# Designing a minibinder against a VapC toxin

How can a small protein cover exposed hydrophobic side chains while satisfying the charged and polar groups beside them? That is the problem posed by this largely helical site on a type II toxin-antitoxin system VapC family toxin from Sphingomonadaceae.

Target sequence: MILADSSIWIDHLRDTDRDMAAMLNAGRILTHPFIIGEIALGSMRNRRTILHMLRRLPEVVQARNAEVDMLIEQIPLFNLGIGYIDAHLLVSARLTPGSSIWTRDRRLLQAAALLGVDRHMDRPH

Starting binder, 77 residues: MKYTLIIKYDEEDGRYFILIEDEDGKSTFFYYKGPLPKSIAKKIAESKPNEDGIYEVDISEEEARELRRLAEEELNA

Computed backbone of the complex, before any changes:
Amino acid sequence: MILADSSIWIDHLRDTDRDMAAMLNAGRILTHPFIIGEIALGSMRNRRTILHMLRRLPEVVQARNAEVDMLIEQIPLFNLGIGYIDAHLLVSARLTPGSSIWTRDRRLLQAAALLGVDRHMDRPH
Amino acid sequence: MKYTLIIKYDEEDGRYFILIEDEDGKSTFFYYKGPLPKSIAKKIAESKPNEDGIYEVDISEEEARELRRLAEEELNA
Repeated sequence: MILADSSIWIDHLRDTDRDMAAMLNAGRILTHPFIIGEIALGSMRNRRTILHMLRRLPEVVQARNAEVDMLIEQIPLFNLGIGYIDAHLLVSARLTPGSSIWTRDRRLLQAAALLGVDRHMDRPH
Repeated sequence: MKYTLIIKYDEEDGRYFILIEDEDGKSTFFYYKGPLPKSIAKKIAESKPNEDGIYEVDISEEEARELRRLAEEELNA
């Protein structure tokens, strides 16, 4: 199962990404309330329909603020150039068995590797 | 097994927005230009959309599989 960040979603909604479409069709994509929230702040056609459908997709186990704040200090996650929403995605993916992060942001990808939630790109093994 | 089809036609882009959800809450989201399979089109015609023009109907496993296959075929064209 894959947690795609908001930029992956926004790009796909503007111009269909073949890999994203295949994973969505296979039921491999998880959501997070903060990702849906970031998409909802954007400008898009069919906004109400798209948000209605995104809210019905399966969600990761959502990390609590206290869990995220603890792991920011303990891993650590600070000084990596990631945002607080990024930290929530990372910890939520770690709490969701069999999930990984899909992102084009190199800093978020590096942080995902620290938590062992980076996406495996070499398929099959 | 029962599947829920959630569907709307976007006239501006000329395609359907489609979500198929199984009984376990696993769901898929995709686009499809059409035409819809006849059995699905009949179910939609016999139902009513919500205020946003979204239809929600029950479909069979066979109907869900066919619609996913059609959408995958279109994606690869």

All structures and binding effects here are computed, not measured. The binder's strands lie across target L24, M53 and L57, with acidic side chains facing target R45, R48 and R56. Changes always refer to the binder, and each variant is compared with the baseline, the best design so far.

## The arginine rim and the central sheet

D10R replaces a first-strand aspartate that forms a salt bridge with target R45 and a hydrogen bond with N46. The variant comes out behind in the prediction. It cannot be placed reliably on the target, plausibly because two arginines now repel each other.

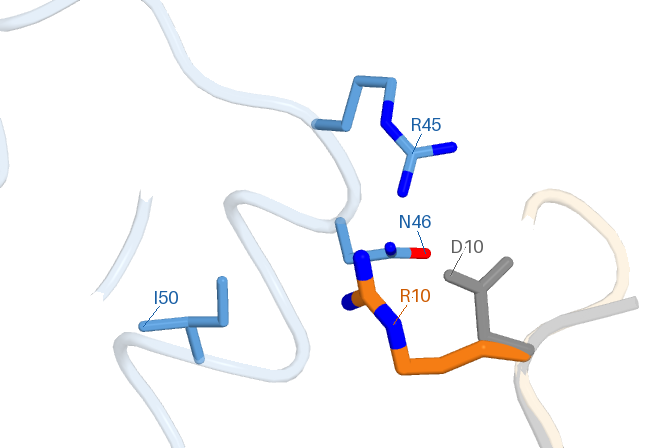
D10R overlaid on the earlier pose near target R45, N46 and I50, with the old side chain gray, the new orange and target residues blue. Dashes in these pictures mark polar contacts in a single prediction; a bond that most other predictions lack is treated as absent in the text.

F17H+D52K+L75Y alters second-strand F17, against target N46, T49 and M53; loop residue D52, paired with target R48; and helical L75, against target R18 and A21. This combination falls behind, with no dependable pose. Charge reversal and lost hydrophobic surface could both contribute.

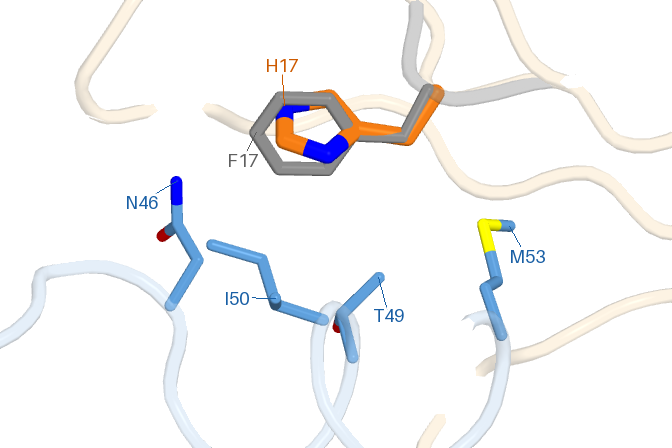
F17H beside target N46, T49, I50 and M53.

D52E lengthens the loop acid paired with target R48. The prediction is essentially unchanged. The glutamate only grazes target R48 and H52, suggesting that this salt bridge matters little here.

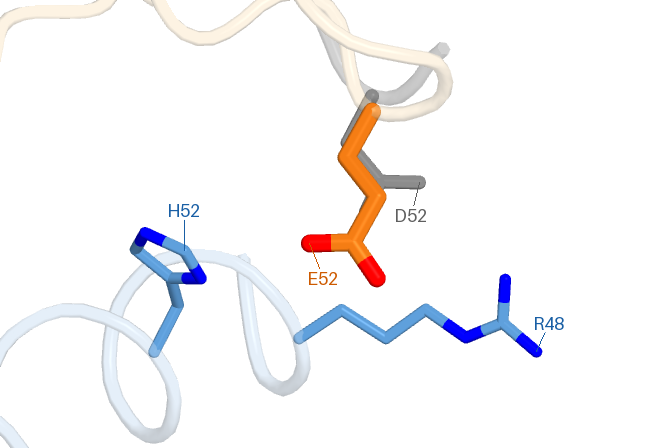
D52E beside target R48 and H52.

L19I+F29Y+L75W changes second-strand L19, on target M53, R56 and L57; third-strand F29, on target L24 and M53; and L75, on target R18 and A21. The variant comes out behind. Its placement is uncertain, so contacts cannot explain why.

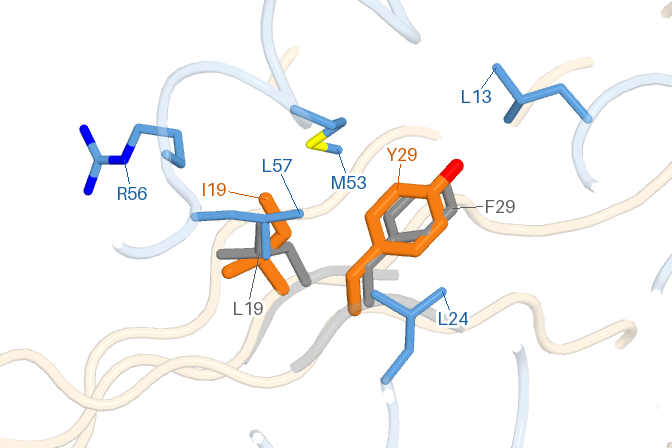
F29Y and L19I near target L13, L24, M53, R56 and L57.

I54E puts an acid in place of a loop isoleucine resting on target T49 and H52. It comes out far ahead in the prediction and becomes the baseline. The glutamate still lies against T49 and now hydrogen-bonds to both residues, which probably suits their polar groups better than a hydrocarbon does.

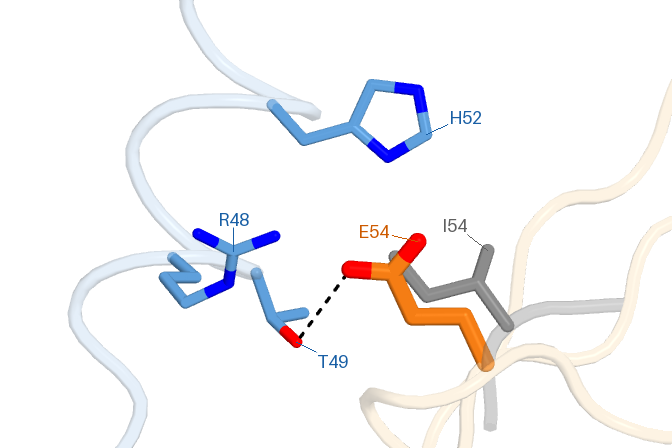
I54E beside target R48, T49 and H52.

## The hydrophobic patch and its borders

F17L+T28S+E72Q replaces the ring on target N46 and M53, along with third-strand T28 and helical E72, which both skim target N25. The variant comes out ahead, and all three changes carry forward. The leucine additionally reaches target I50, while the serine rests on N25 and the glutamine hydrogen-bonds to it. Improved fit at either spot could be responsible.

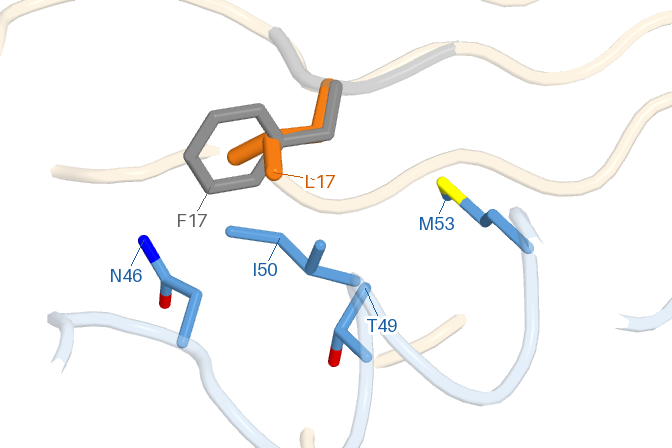
F17L beside target N46, T49, I50 and M53.

F29V+E56D+R68D alters F29, now on target L13, L24, M53 and L57; fourth-strand E56, paired with target R56; and helical R68, which has a backbone hydrogen bond with target N25. The prediction puts it far behind. Valine gains a backbone bond to target L24 but no longer packs against L13 or L24, and both aspartates largely disengage. Poorer hydrophobic coverage is one likely cause.

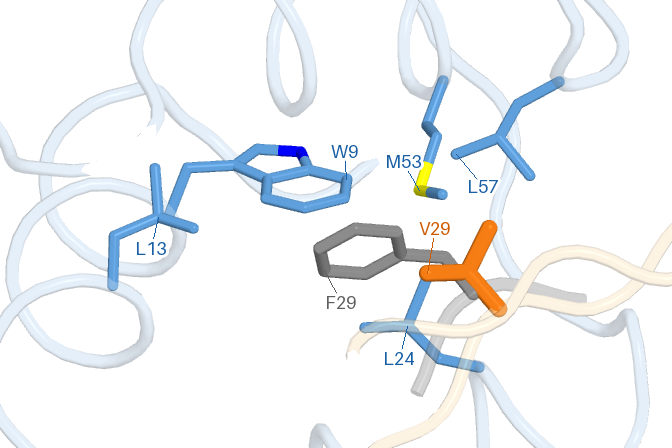
F29V near target W9, L13, L24, M53 and L57.

I7Y+E12G+D52Y changes a first-strand residue that brushes target M53 and two loop acids paired with target R45 and R48. This variant also lands far behind. Y7 remains peripheral and Y52 leans on target R48, but both salt bridges vanish, as does binder E51's bridge to R48. Their combined loss may explain the drop.

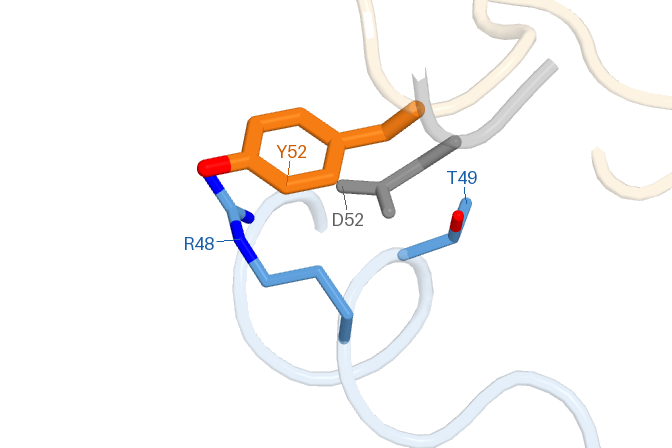
D52Y beside target R48 and T49.

K8H+S28N+F29V+N76D alters first-strand K8, on target N46 and T49; S28, on target N25; F29, on the hydrophobic patch; and helical N76, just reaching target R18. It comes out far behind. The polar replacements keep their partners, while valine again covers less of the patch. That casts suspicion on F29V, although no variant isolates it.

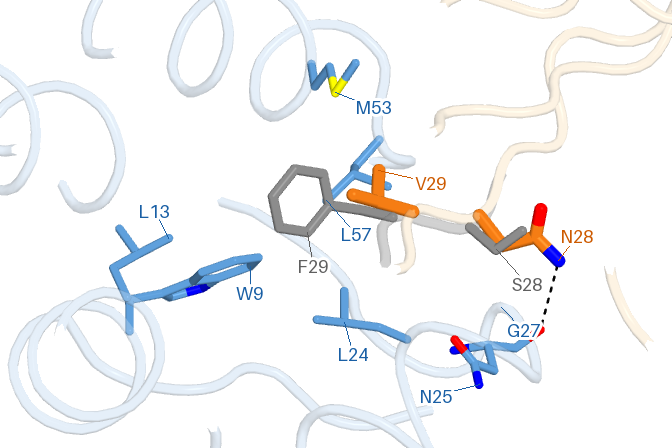
F29V and S28N near target L13, L24, N25, M53 and L57.

A71G removes a helical methyl group that scarcely meets target N25. The result is level with the baseline. Glycine is equally peripheral, and binder Q72 loses its hydrogen bond to N25, apparently at little cost.

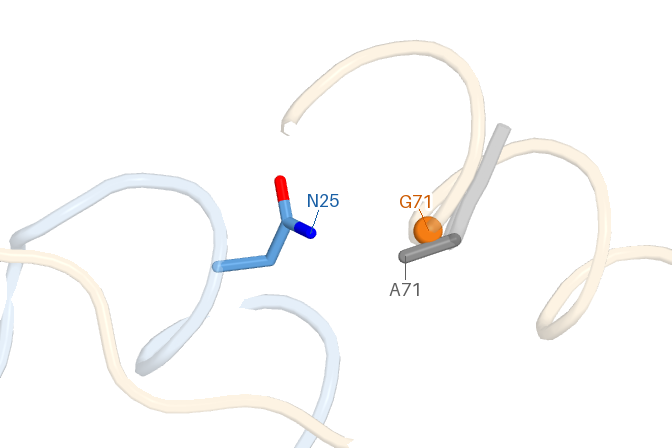
A71G beside target N25.

## The strands facing target M53, R56 and L57

E21K+S27A+F30M+A71G combines that helix change with three in the sheet. Binder E21 pairs with target R56, S27 bonds to the R56 backbone and touches L57, and F30 rests on target N25. The variant comes out ahead in the prediction, and all four changes enter the baseline. The lysine now bonds to the R56 backbone, alanine stays on L57, and methionine and glycine only brush N25. Binder S28 and F29 gain hydrogen bonds to the backbones of target N25 and L24, so better seating of the third strand may be the reason.

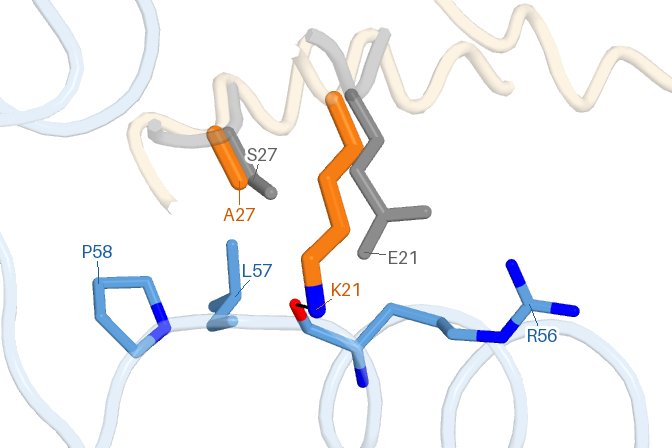
S27A and E21K near target R56, L57 and P58.

L19V shortens the leucine spanning target M53, R56 and L57. It comes out behind. Valine reaches only M53, which suggests that this position needs leucine's length.

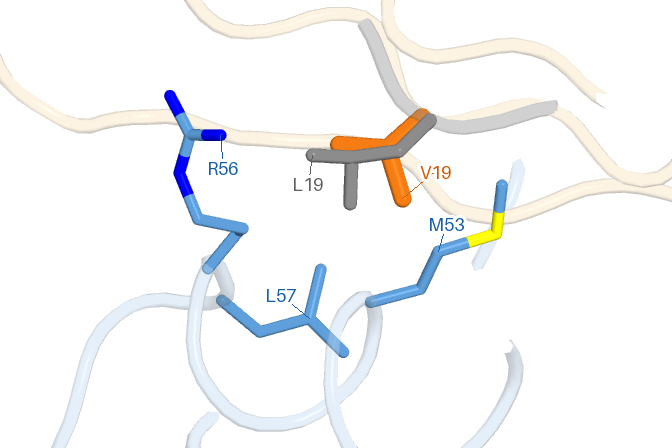
L19V beside target M53, R56 and L57.

I6E+D10N+D13T+G25I changes first-strand I6, on target H52, M53 and R56; two acids paired with target R45; and a third-strand glycine close to target P58. The variant falls far behind, without a trustworthy pose. Placing a charge against M53 and neutralizing R45's partners are both plausible penalties.

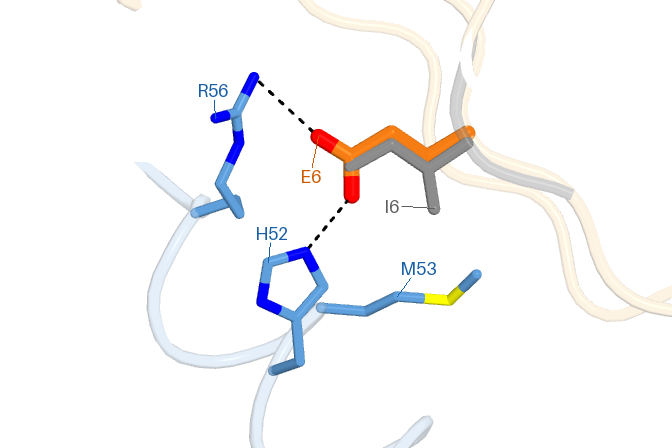
I6E beside target H52, M53 and R56.

K8H+L19M+A27E+G71A alters the lysine on target N46 and T49, the leucine across M53, R56 and L57, the alanine on L57, and the glycine near N25. The prediction leaves it far behind. Histidine and methionine retain their partners and A71 has no lasting contact, while E27 shifts to target R56. Binder K21 loses its bond to R56, and D10 its bridge to target R45. The glutamate may fit poorly where alanine sat, but its share is unresolved.

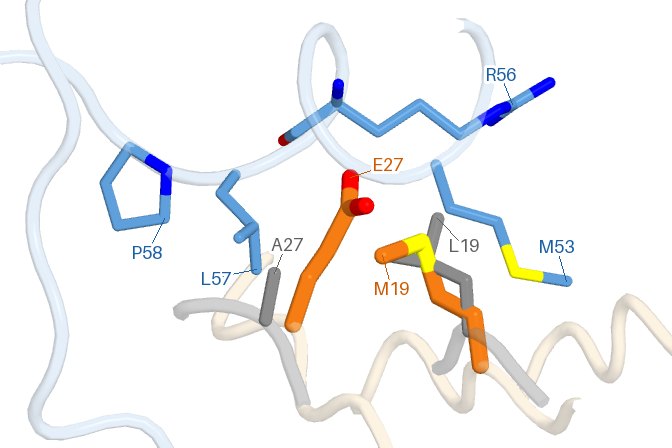
L19M and A27E near target M53, R56, L57 and P58.

## The sheet from target L24 to R56

M1G+F29M+E56D changes the binder's free N-terminal residue, the ring now on target L13, L24, M53 and L54, and the acid paired with target R56. It comes out about even. G1 and D56 make no stable contact. M29 keeps the backbone bond to target L24 and lies against W9, M53 and L57, so a long, flexible hydrophobe seems able to replace the ring.

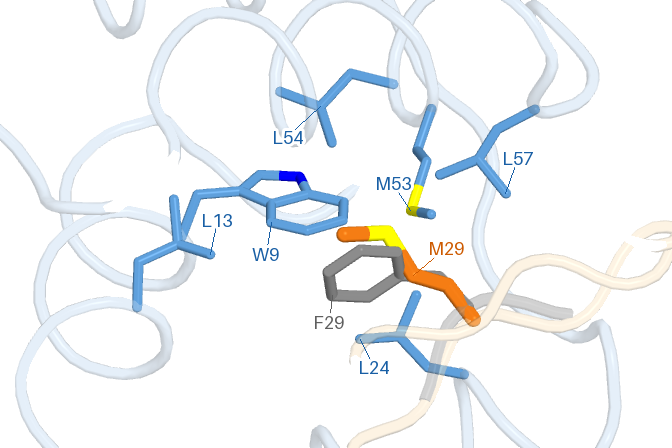
F29M near target W9, L13, L24, M53, L54 and L57.

E56D alone shortens the acid that pairs with target R56. The prediction hardly moves. Aspartate loses the salt bridge, implying that this pairing is dispensable.

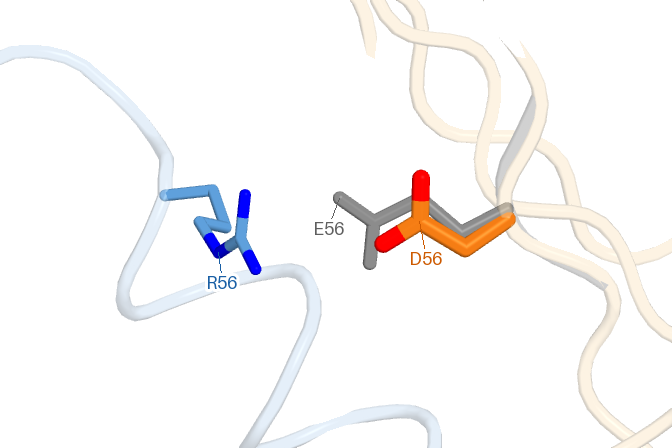
E56D beside target R56.

D13N+L19K+E56Y replaces acids paired with target R45 and R56, plus the leucine across target M53, R56 and L57. It comes out far behind, and no reliable complex emerges. A lysine charge on the hydrophobic patch is a likely liability, perhaps compounded by the missing acids.

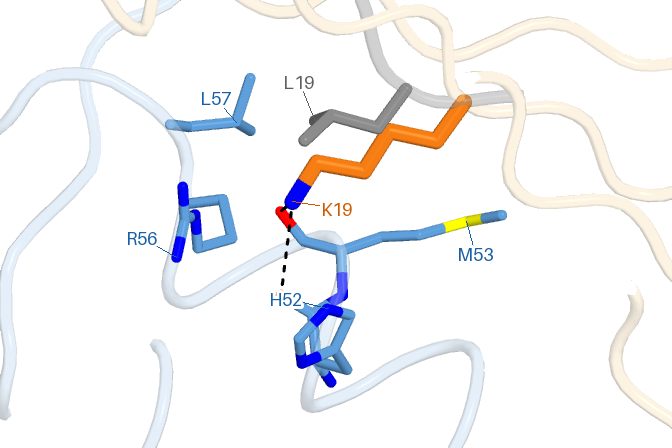
L19K near target H52, M53, R56 and L57.

T4E+I6L+F29M alters a first-strand threonine skimming target R56, the isoleucine on target H52, M53 and R56, and the ring on the patch. It roughly ties with the baseline. E4 forms a salt bridge with target R56, and leucine keeps isoleucine's partners. Methionine holds the backbone bond to target L24 but packs only against M53. Gains and losses may cancel, or each may be small.

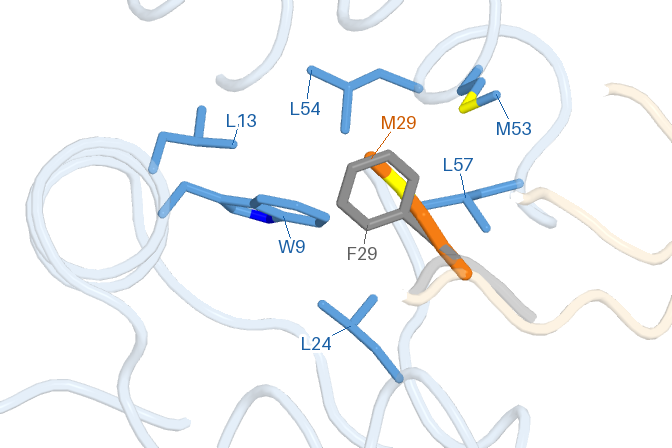
F29M near target W9, L13, L24, M53, L54 and L57.

## The interface as a whole

The best design carries F17L+E21K+S27A+T28S+F30M+I54E+A71G+E72Q. It comes out far ahead of the start in the prediction, with a confidently modelled interface.

Final sequence: MKYTLIIKYDEEDGRYLILIKDEDGKASFMYYKGPLPKSIAKKIAESKPNEDGEYEVDISEEEARELRRLGQEELNA

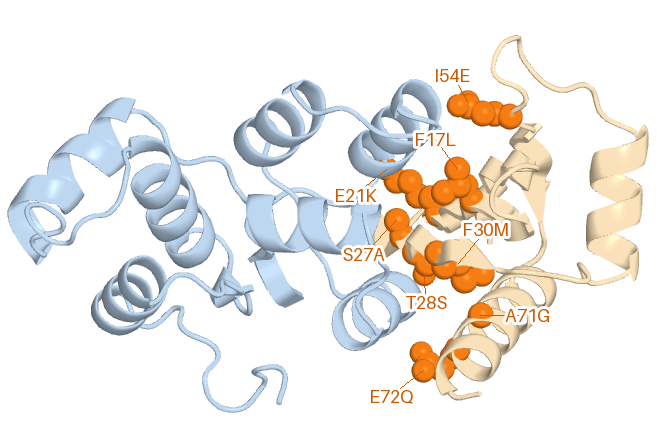
The final complex, with the target pale blue, the binder pale orange and side chains that differ from the start as orange spheres.

The predictions favor a hydrophobic sheet face, built from binder positions 6, 17, 19 and 29, over target M53 and its nonpolar neighbors. Leucine suits 17 and 19, isoleucine or leucine suits 6, and phenylalanine or methionine suits 29. Small residues at 27 and 28 accompany a third strand that hydrogen-bonds to the backbone of target L24 and N25.

Around this center, the clearest single gain is glutamate at binder position 54, bonding to target T49 and H52. The predictions also favor keeping acids at binder 10, 12 and 13 near target R45, and at 51 and 52 near target R48, although the individual bridges from 52 and 56 appear expendable. They disfavor arginine at 10 and valine at 19. On the weaker evidence of combined changes, they also argue against valine at 29, charges at 6, 19 or 27, and removing several rim acids together.